Interviewer: How does a small helical binder grip a surface where aromatic rings and prolines lie among charged side chains? It has to cover the greasy parts while leaving the polar groups with partners. That is the problem posed by this site on a bacterial DUF427 domain-containing protein.

The target sequence is MSSDKAAPPPRTITLEPAPAPVRVEFAGTTLAESDRALILREETLPPAFYIPRADVRWEALRESDRQSFCPYKGTARYWSVQVGDREAENAVWGYPEAIDAVAPIRDCVAFYWNRVDAWYLDDRRLDAPNF

The 94-residue starting minibinder is QKLLFSYFKSEEDIEKMVEFIEENAEDIDPAEFMQFLEYQIEKFSPSQKKKLKKLLKKLVKKLKKMFKKSGGYYSQQNILSTIEAVEEILKQLQ

Folding the sequences together gives this model.
């Protein structure tokens, strides 16, 4: 109450369909494969793939207690990945209660680039998260 | 702005990355920022990681002061989340 700080600056966030199917691999397992992935872009950060929950191998994921907050998206929830003896802690995030401005990502999750083994766009291996 | 996050090739870029985090701590998305930071750090030499560790420790102190002075609920939540993300990176740099 004592602070009348201005709201955070306006931020342009766009969501566009990925131009081809996206596939994510970990420990010899396909964690996600989707022809309906979205690319989220914003000025301050590199792009990210948001993959519909329906296209994700949920058998390999377990929800974590970790949360974080972004004023432009809402509260993030996290999942870890377990495949055999390999684990990727907090390798997945999503915004199940995303604010209206980014409502389409409510039904999606995203994967940390370095916490999985490989990324493919139209079956072409991606070398960096700069798509 | 996007170029700074796409390519970190020198110790000067490390300082710019840390300054960017500080400048945007009240509204940067901690989840997506963590992805980018982890990607860049994997490419760093031991010397670069040592420099980054020193700068991130100073940053955490500044962010904690910023958190205490923040009057907005969303700003406090975002700063706290950013502190937690930076502290996780510091653990990875051990």
């Amino acid at each position: 109450m004592s602070s009348d700080k201005a709201a955070p600056p306006p931020r342009t966030i766009t969501l566009e369909p990925a131009p081809a199917p996206v596939r994510v691999e970990f420990a010899g397992t396909t964690l996600a494969e989707s022809d309906r992935a979205l690319i989220l872009r914003e000025e301050t950060l590199p792009p990210a793939f948001y993959i519909p929950r329906a296209d994700v191998r949920w058998e390999a994921l377990r929800e974590s207690d970790r949360q974080s907050f972004c004023p432009y998206k809402g509260t993030a929830r996290y999942w870890s990945v377990q495949v055999g003896d390999r684990e990727a802690e907090n390798a997945v995030w999503g915004y199940p209660e995303a604010i209206d401005a980014v409502a389409p990502i409510r039904d999606c999750v995203a994967f940390y680039w370095n916490r999985v083994d490989a990324w493919y766009l139209d079956d072409r291996r991606l070398d960096a998260p700069n798509f | 702005q996007k170029l700074l996050f796409s390519y970190f090739k020198s110790e000067e870029d490390i300082e710019k990355m840390v300054e960017f985090i500080e400048e945007n701590a009240e509204d940067i998305d901690p989840a997506e920022f963590m992805q980018f930071l982890e990607y860049q750090i994997e490419k760093f030499s031991p010397s670069q990681k040592k420099k980054l560790k020193k700068l991130l420790k100073k940053l955490v102190k500044k962010l904690k002061k910023m958190f205490k002075k923040s009057g907005g609920y969303y700003s406090q939540q975002n700063i706290l989340s950013t502190i937690e993300a930076v502290e996780e990176i510091l653990k990875q740099l051990q």

Designer: Every structure and outcome here is a computed prediction, with no binding measured. Each variant edits the template, meaning the best binder so far.

Interviewer: Take P30S, E38Q and Y39L, in the binder's third helix. Pro30 rests on the target's Ser68, Phe69 and Cys70, Glu38 pairs with its Arg115, and Tyr39 covers its Trp113, Ala128 and Pro129. What happens?

Designer: The modelled interface deteriorates sharply, and the binder shifts. Ser30 hydrogen-bonds to the target's Ser68 and Tyr78, and Leu39 keeps some nonpolar contact, but neutral Gln38 loses the salt bridge. The new bonds probably cannot repay the lost packing and charge pairing.

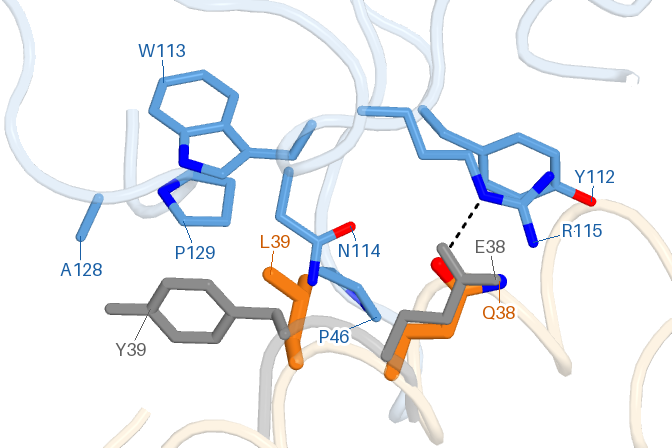
Y39L and E38Q near the target's Trp113, Arg115 and Pro129, with old side chains gray, new ones orange and target residues blue. Here and below, any dashes link polar atoms that lie close in one sampled model; the text goes by what most predictions agree on, which may be fewer bonds.

Interviewer: What about F5L and Q77N? The binder's Phe5, in the first helix, touches the target's Pro46, and Gln77, in the fifth, touches its Phe69.

Designer: The modelled interface holds level, so the template stays. Leu5 only grazes the proline, while Asn77 still reaches the ring. Both positions seem to tolerate a smaller side chain.

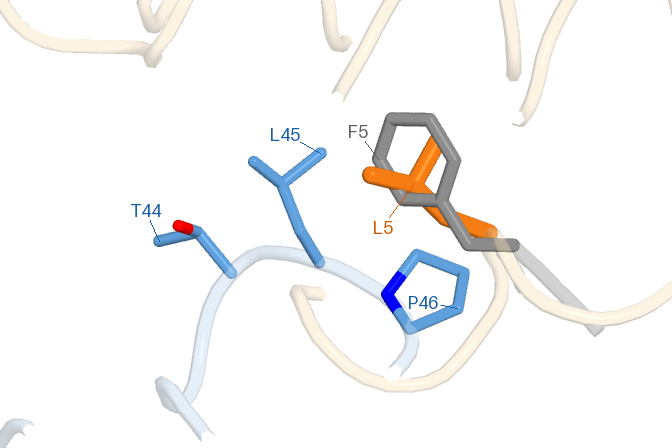
F5L beside the target's Thr44, Leu45 and Pro46.

Interviewer: And E26V, E32V and Q35R? The binder's Glu26 skims the target's Pro71. Glu32 bonds to the target's Tyr50 and Lys73, though close to its Glu42, and Gln35 hydrogen-bonds to its Trp113 backbone.

Designer: There is a large deterioration in the modelled interface. Val32 meets the target's Leu45 and Pro46 but has no polar group, and Arg35 bonds to the backbone of its Pro47 instead of Trp113. Losing those original polar links may be the cost.

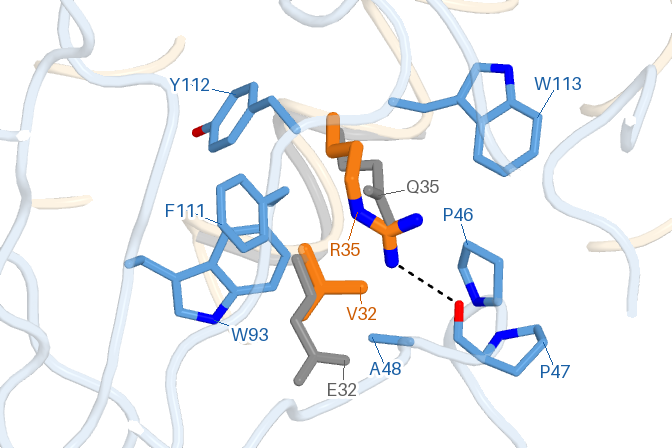
Q35R and E32V among the target's Pro46, Pro47, Trp93 and Trp113.

Interviewer: How do K2R, F33Q and Y39H fare? The binder's Lys2 and Phe33 hardly reach the target, while Tyr39 lies across its Trp113, Ala128 and Pro129.

Designer: The modelled interface deteriorates. Gln33 meets the target's Leu45, but His39 leaves its Trp113, and the binder's Glu38 loses a backbone hydrogen bond. Uncovering the tryptophan could matter, as could replacing a phenylalanine that may support the binder's fold.

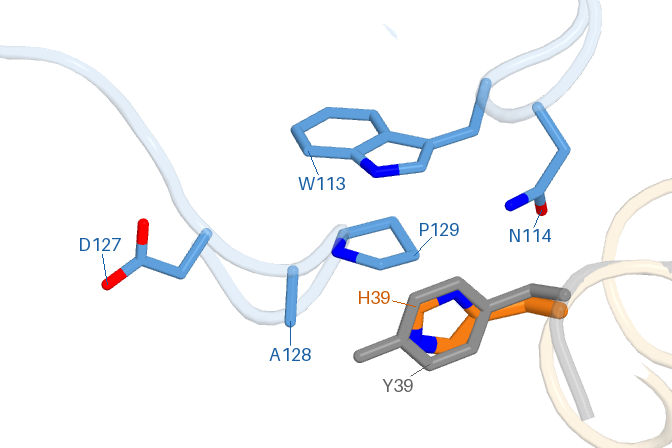
Y39H near the target's Trp113, Asn114, Ala128 and Pro129.

Interviewer: Consider M34E and Q35N. Both binder residues lean on the target's Tyr112, and Gln35 also bonds to its Trp113 backbone.

Designer: The modelled interface improves, and this becomes the template. Glu34 forms salt bridges with the target's Arg66 and Arg115, replacing those from the binder's Glu88, and hydrogen-bonds to the target's Tyr112. Asn35 keeps the backbone bond and touches the target's Trp93. An acid plausibly suits those arginines better than methionine, though the edits share the credit.

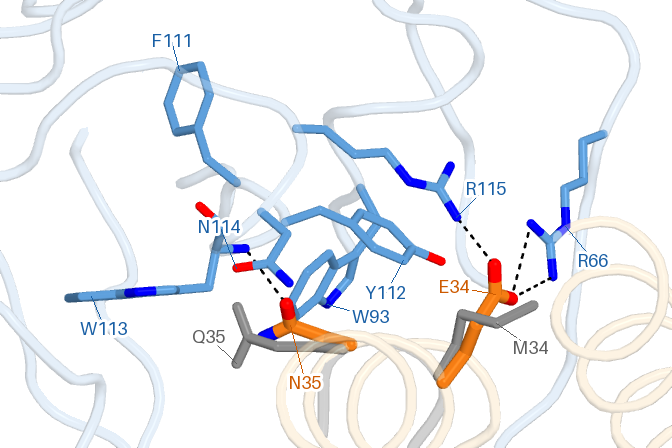
Q35N and M34E with the target's Arg66, Trp93, Tyr112, Trp113 and Arg115.

Interviewer: What of P30V, A31Y and F33V? The binder's Pro30 sits on the target's strand at Ser68 to Cys70, Ala31 nestles against its Tyr78 and Trp93, and Phe33 brushes its Leu45.

Designer: The modelled interface deteriorates badly. Tyr31 reaches the target's Trp93 and Tyr95, but neither valine holds a contact, and the binder's Glu32 loses its polar partners. A ring in alanine's place may push the start of the helix away.

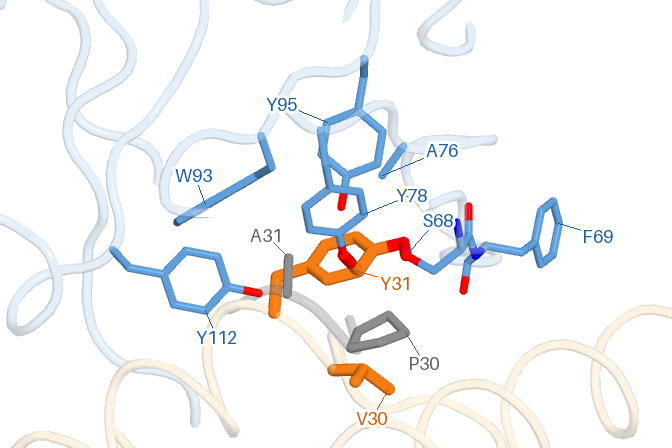
A31Y and P30V near the target's Ser68, Phe69, Trp93 and Tyr95.

Interviewer: Suppose the edits are A31M, F36E and N78Y. The binder's Ala31 faces those same target rings, Phe36 touches the target's Pro46, and Asn78 bonds to its Phe69 backbone.

Designer: The modelled interface deteriorates steeply. Met31 adds contact with the target's Tyr95, yet the binder's Pro30 slips off the target's Ser68. Glu36 puts charge against the nonpolar proline, and Tyr78 on the binder drops the hydrogen bond. Crowding and a misplaced charge are both plausible causes.

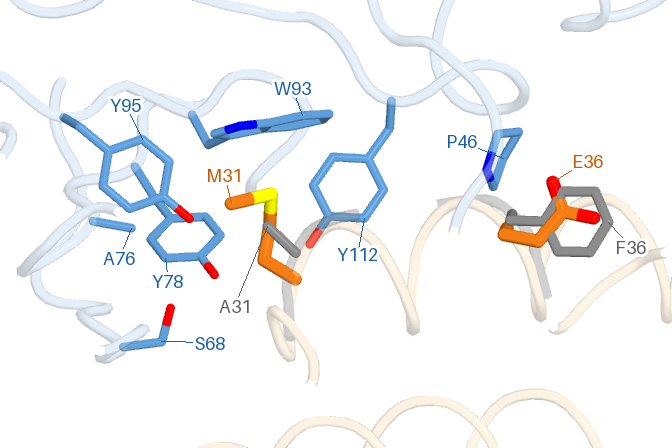
A31M and F36E with the target's Pro46, Tyr78, Trp93 and Tyr95.

Interviewer: And D29Y, A31G and E42Q? The binder's loop residue Asp29 pairs with the target's Lys73 and hydrogen-bonds to its Tyr95. Ala31 meets the aromatic patch, and the binder's Glu42 just reaches the target's Asn114.

Designer: Here the modelled interface deteriorates greatly. Tyr29 lies against the target's Cys70 and Pro71 without either polar link, and Gly31 scarcely meets the rings. The aspartate probably anchors the loop, while glycine removes packing and may loosen the helix.

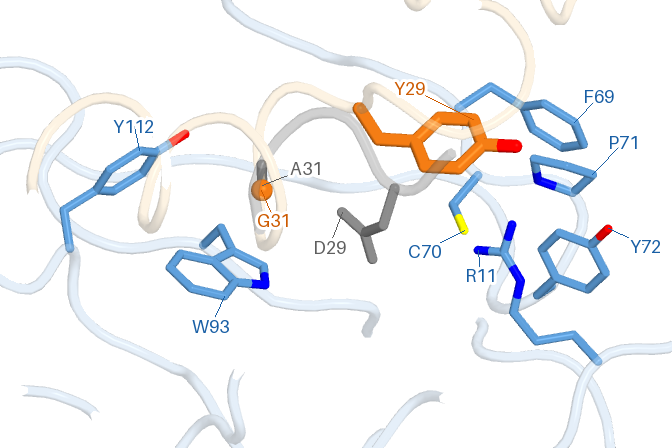
D29Y and A31G near the target's Cys70, Pro71 and Trp93.

Interviewer: What do D27N and N78L do? The binder's Asp27 has a salt bridge and a backbone hydrogen bond to the target's Arg11, and Asn78 bonds to its Phe69 backbone.

Designer: The modelled interface is essentially unchanged, and neither edit is kept. Asn27 retains the backbone bond, while Leu78 rests on the target's Phe69 and Pro71. The salt bridge and Asn78's hydrogen bond both look replaceable.

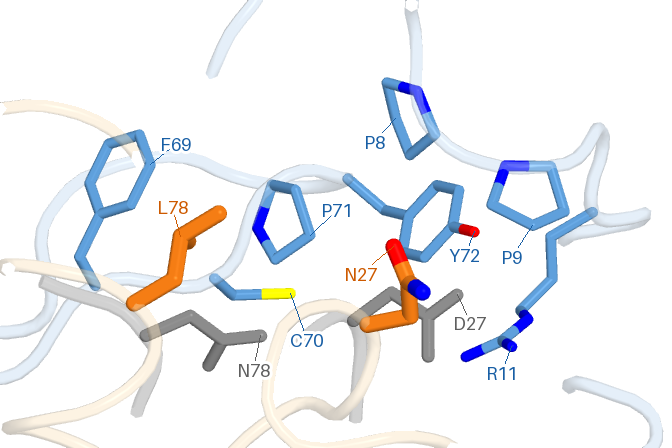
D27N and N78L with the target's Pro9, Arg11, Phe69 and Pro71.

Interviewer: How about Q1M and I28P? The binder's Gln1 skims the target's Glu43 and Thr44, and Ile28, in the loop, touches its Leu45.

Designer: The modelled interface deteriorates. Met1 remains peripheral, while Pro28 meets the target's Pro71 instead, and the binder's Asp29 loses its hydrogen bond to the target's Tyr95. Proline's restricted backbone may reshape the loop.

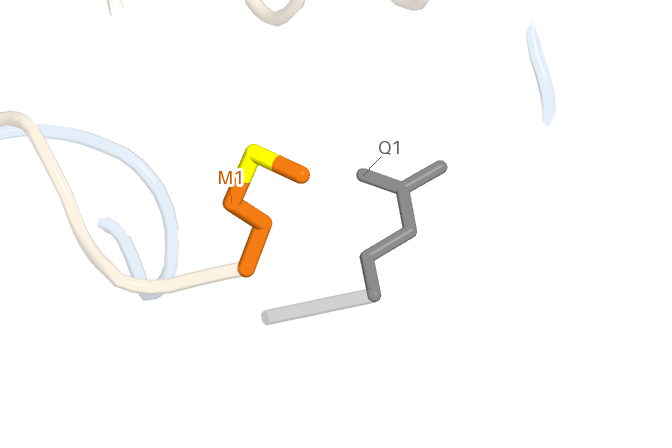
Q1M, with the old binder laid onto the new pose and no target residue close enough to be drawn.

Interviewer: Take D29W, P30L and A85E. The binder's Asp29 holds the target's Lys73 and Tyr95, Pro30 sits on the strand, and Ala85 grazes the target's Arg66.

Designer: The deterioration of the modelled interface is severe. Glu85 gains a salt bridge to that arginine, but Trp29 finds no stable partner and Leu30 keeps only the target's Cys70. Neighbouring loop contacts go too, suggesting that this turn accommodates bulk poorly.

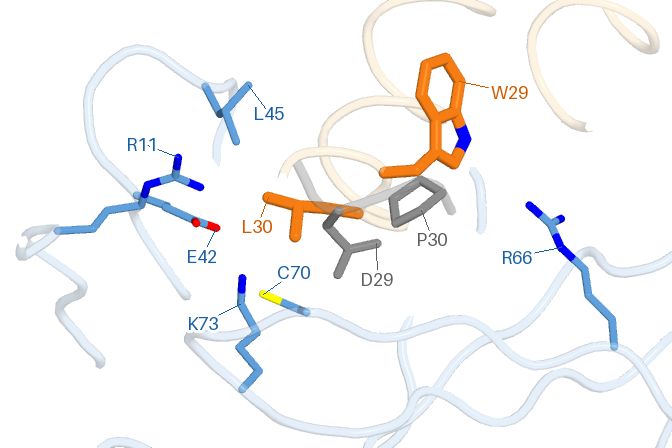
D29W and P30L near the target's Leu45, Cys70 and Lys73, with the old binder laid onto the new pose.

Interviewer: What if P30L comes with F36Y? The binder's Pro30 spans the target's Ser68 to Cys70, and Phe36 touches its Pro46.

Designer: The modelled interface deteriorates. Tyr36 keeps its partner, but Leu30 holds only the target's Ser68, and the binder's Asp27 lets go of the target's Arg11. I suspect the leucine, since proline fits compactly and is well suited to starting a helix.

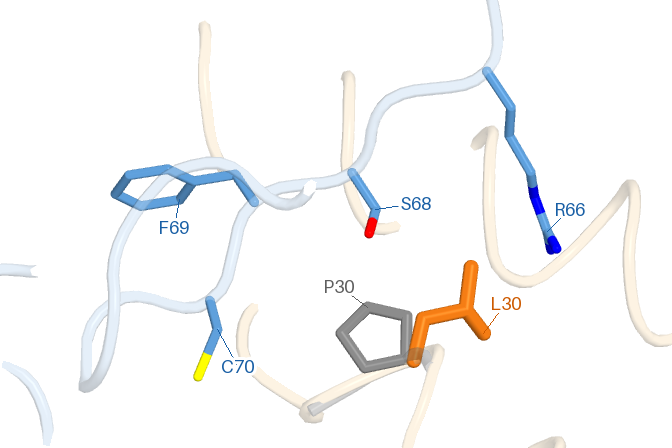
P30L beside the target's Ser68, Phe69 and Cys70.

Interviewer: And D27Y with Y39I? The binder's Asp27 engages the target's Arg11 and Tyr72, while Tyr39 covers its Trp113, Asn114, Ala128 and Pro129.

Designer: Little changes in the modelled interface, so the template stands. Tyr27 keeps the backbone bond and meets the target's Pro8 and Pro9. Ile39 still touches its Trp113 and Pro129, so a ring seems optional there. Leucine touched those too, which suggests its companion edits contributed to that earlier decline.

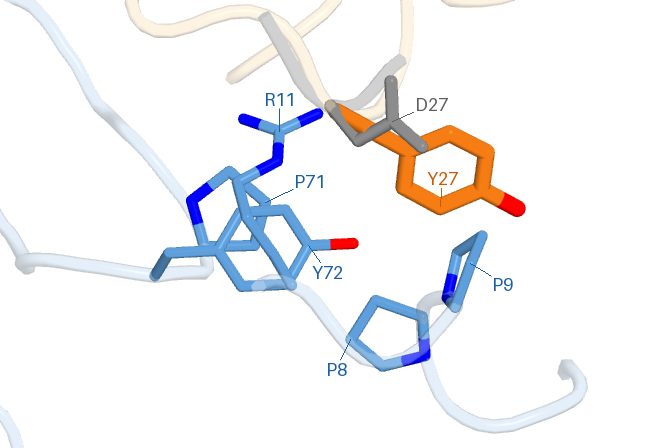
D27Y near the target's Pro8, Pro9, Arg11 and Tyr72.

Interviewer: Consider F20A and F36Y. The binder's Phe20, in the second helix, touches the target's Thr44, and Phe36 its Pro46.

Designer: The modelled interface neither improves nor deteriorates, and the template stays. Ala20 loses contact, while Tyr36 adds the target's Pro129 and a hydrogen bond to its Pro47 backbone. The effects may be small, or may cancel. Tyrosine being tolerated strengthens the suspicion of P30L.

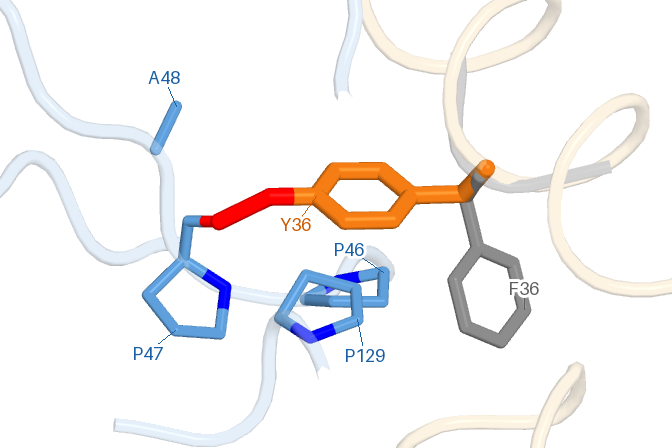
F36Y with the target's Pro46, Pro47 and Pro129.

Interviewer: What about D27T, E32Q and Q77M? The binder's Asp27 pairs with the target's Arg11, Glu32 bonds to its Tyr50 and Lys73 near its Glu42, and Gln77 touches its Phe69.

Designer: The modelled interface improves, and all these edits enter the template. Thr27 hydrogen-bonds to the arginine, and Met77 offers the phenylalanine a greasier neighbour. Gln32 trades its old bonds for the backbone of the target's Pro46 and Pro47. It plausibly relieves repulsion between acids while, unlike valine, still hydrogen-bonding, but its share is not isolated.

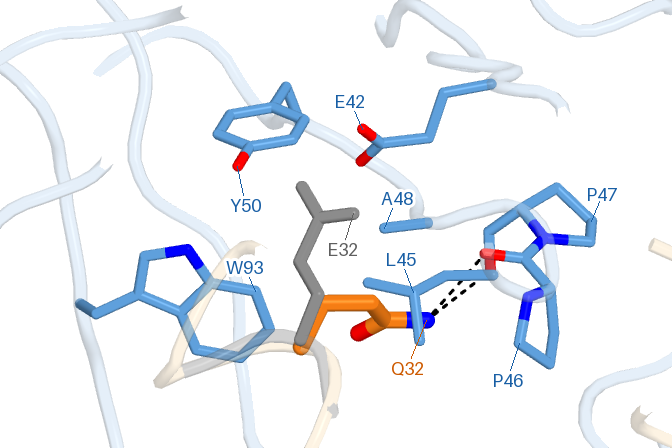
E32Q among the target's Glu42, Pro46, Pro47, Tyr50 and Trp93.

Interviewer: How do F5M, E26D and P30Y fare? The binder's Phe5 touches the target's Pro46, Glu26 now pairs with its Lys5, and Pro30 remains on the strand.

Designer: The modelled interface deteriorates heavily. Met5 keeps its contact, but Asp26 loses the salt bridge and Tyr30 has no lasting partner. Every variant replacing Pro30 has fared worse, which points to that position, although other edits always accompany it.

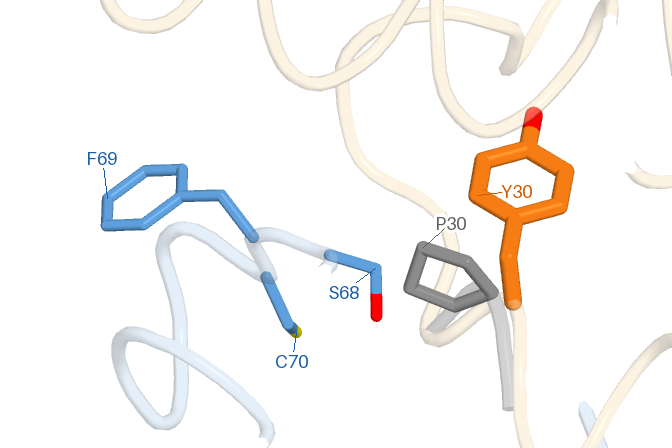
P30Y beside the target's Ser68, Phe69 and Cys70.

Interviewer: And N24Y, F36Y and E42R? The binder's Asn24 and Glu42 only brush the target's Thr44 and Asn114, respectively, and Phe36 touches its Pro46.

Designer: The modelled interface stays about the same, and no edit is kept. Tyr24 and Arg42 settle against those neighbours, and Tyr36 also reaches the target's Pro129. Extra contact at the rim apparently adds little.

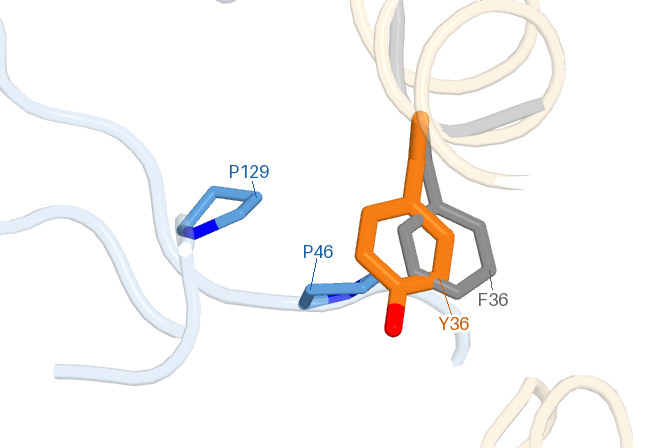
F36Y near the target's Pro46 and Pro129.

Interviewer: Which design comes out best?

Designer: The template carrying D27T, E32Q, M34E, Q35N and Q77M. Its modelled interface is confidently predicted and greatly improved over the start.

Its sequence is QKLLFSYFKSEEDIEKMVEFIEENAETIDPAQFENFLEYQIEKFSPSQKKKLKKLLKKLVKKLKKMFKKSGGYYSQMNILSTIEAVEEILKQLQ

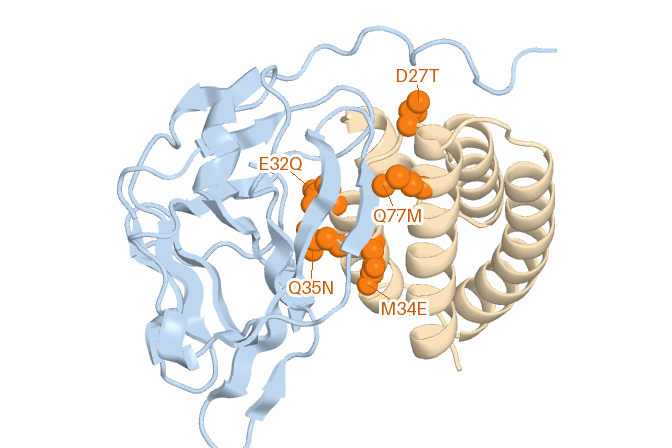
The final complex, with the target pale blue, the binder pale orange and side chains that differ from the start as orange spheres.

Interviewer: So what does this target want from a binder?

Designer: The predictions favor a close fit along the third helix and the loop before it. That means Ile28 against the target's Leu45, Asp29 for its Lys73 and Tyr95, Pro30 on its strand, and small Ala31 against its aromatic rings. They favor neutral amides at binder positions 32 and 35 to bond with the target's backbone, and acids at 34 and 38 for its arginines. Position 36 suits an aromatic ring, and 39 tyrosine or isoleucine. The fifth helix adds contact around the target's Phe69, with some freedom at binder positions 77 and 78, and position 27 is also permissive. The things to avoid appear to be proline at 28, bulk at 29 to 31, glycine at 31, and an acid against the target's Pro46.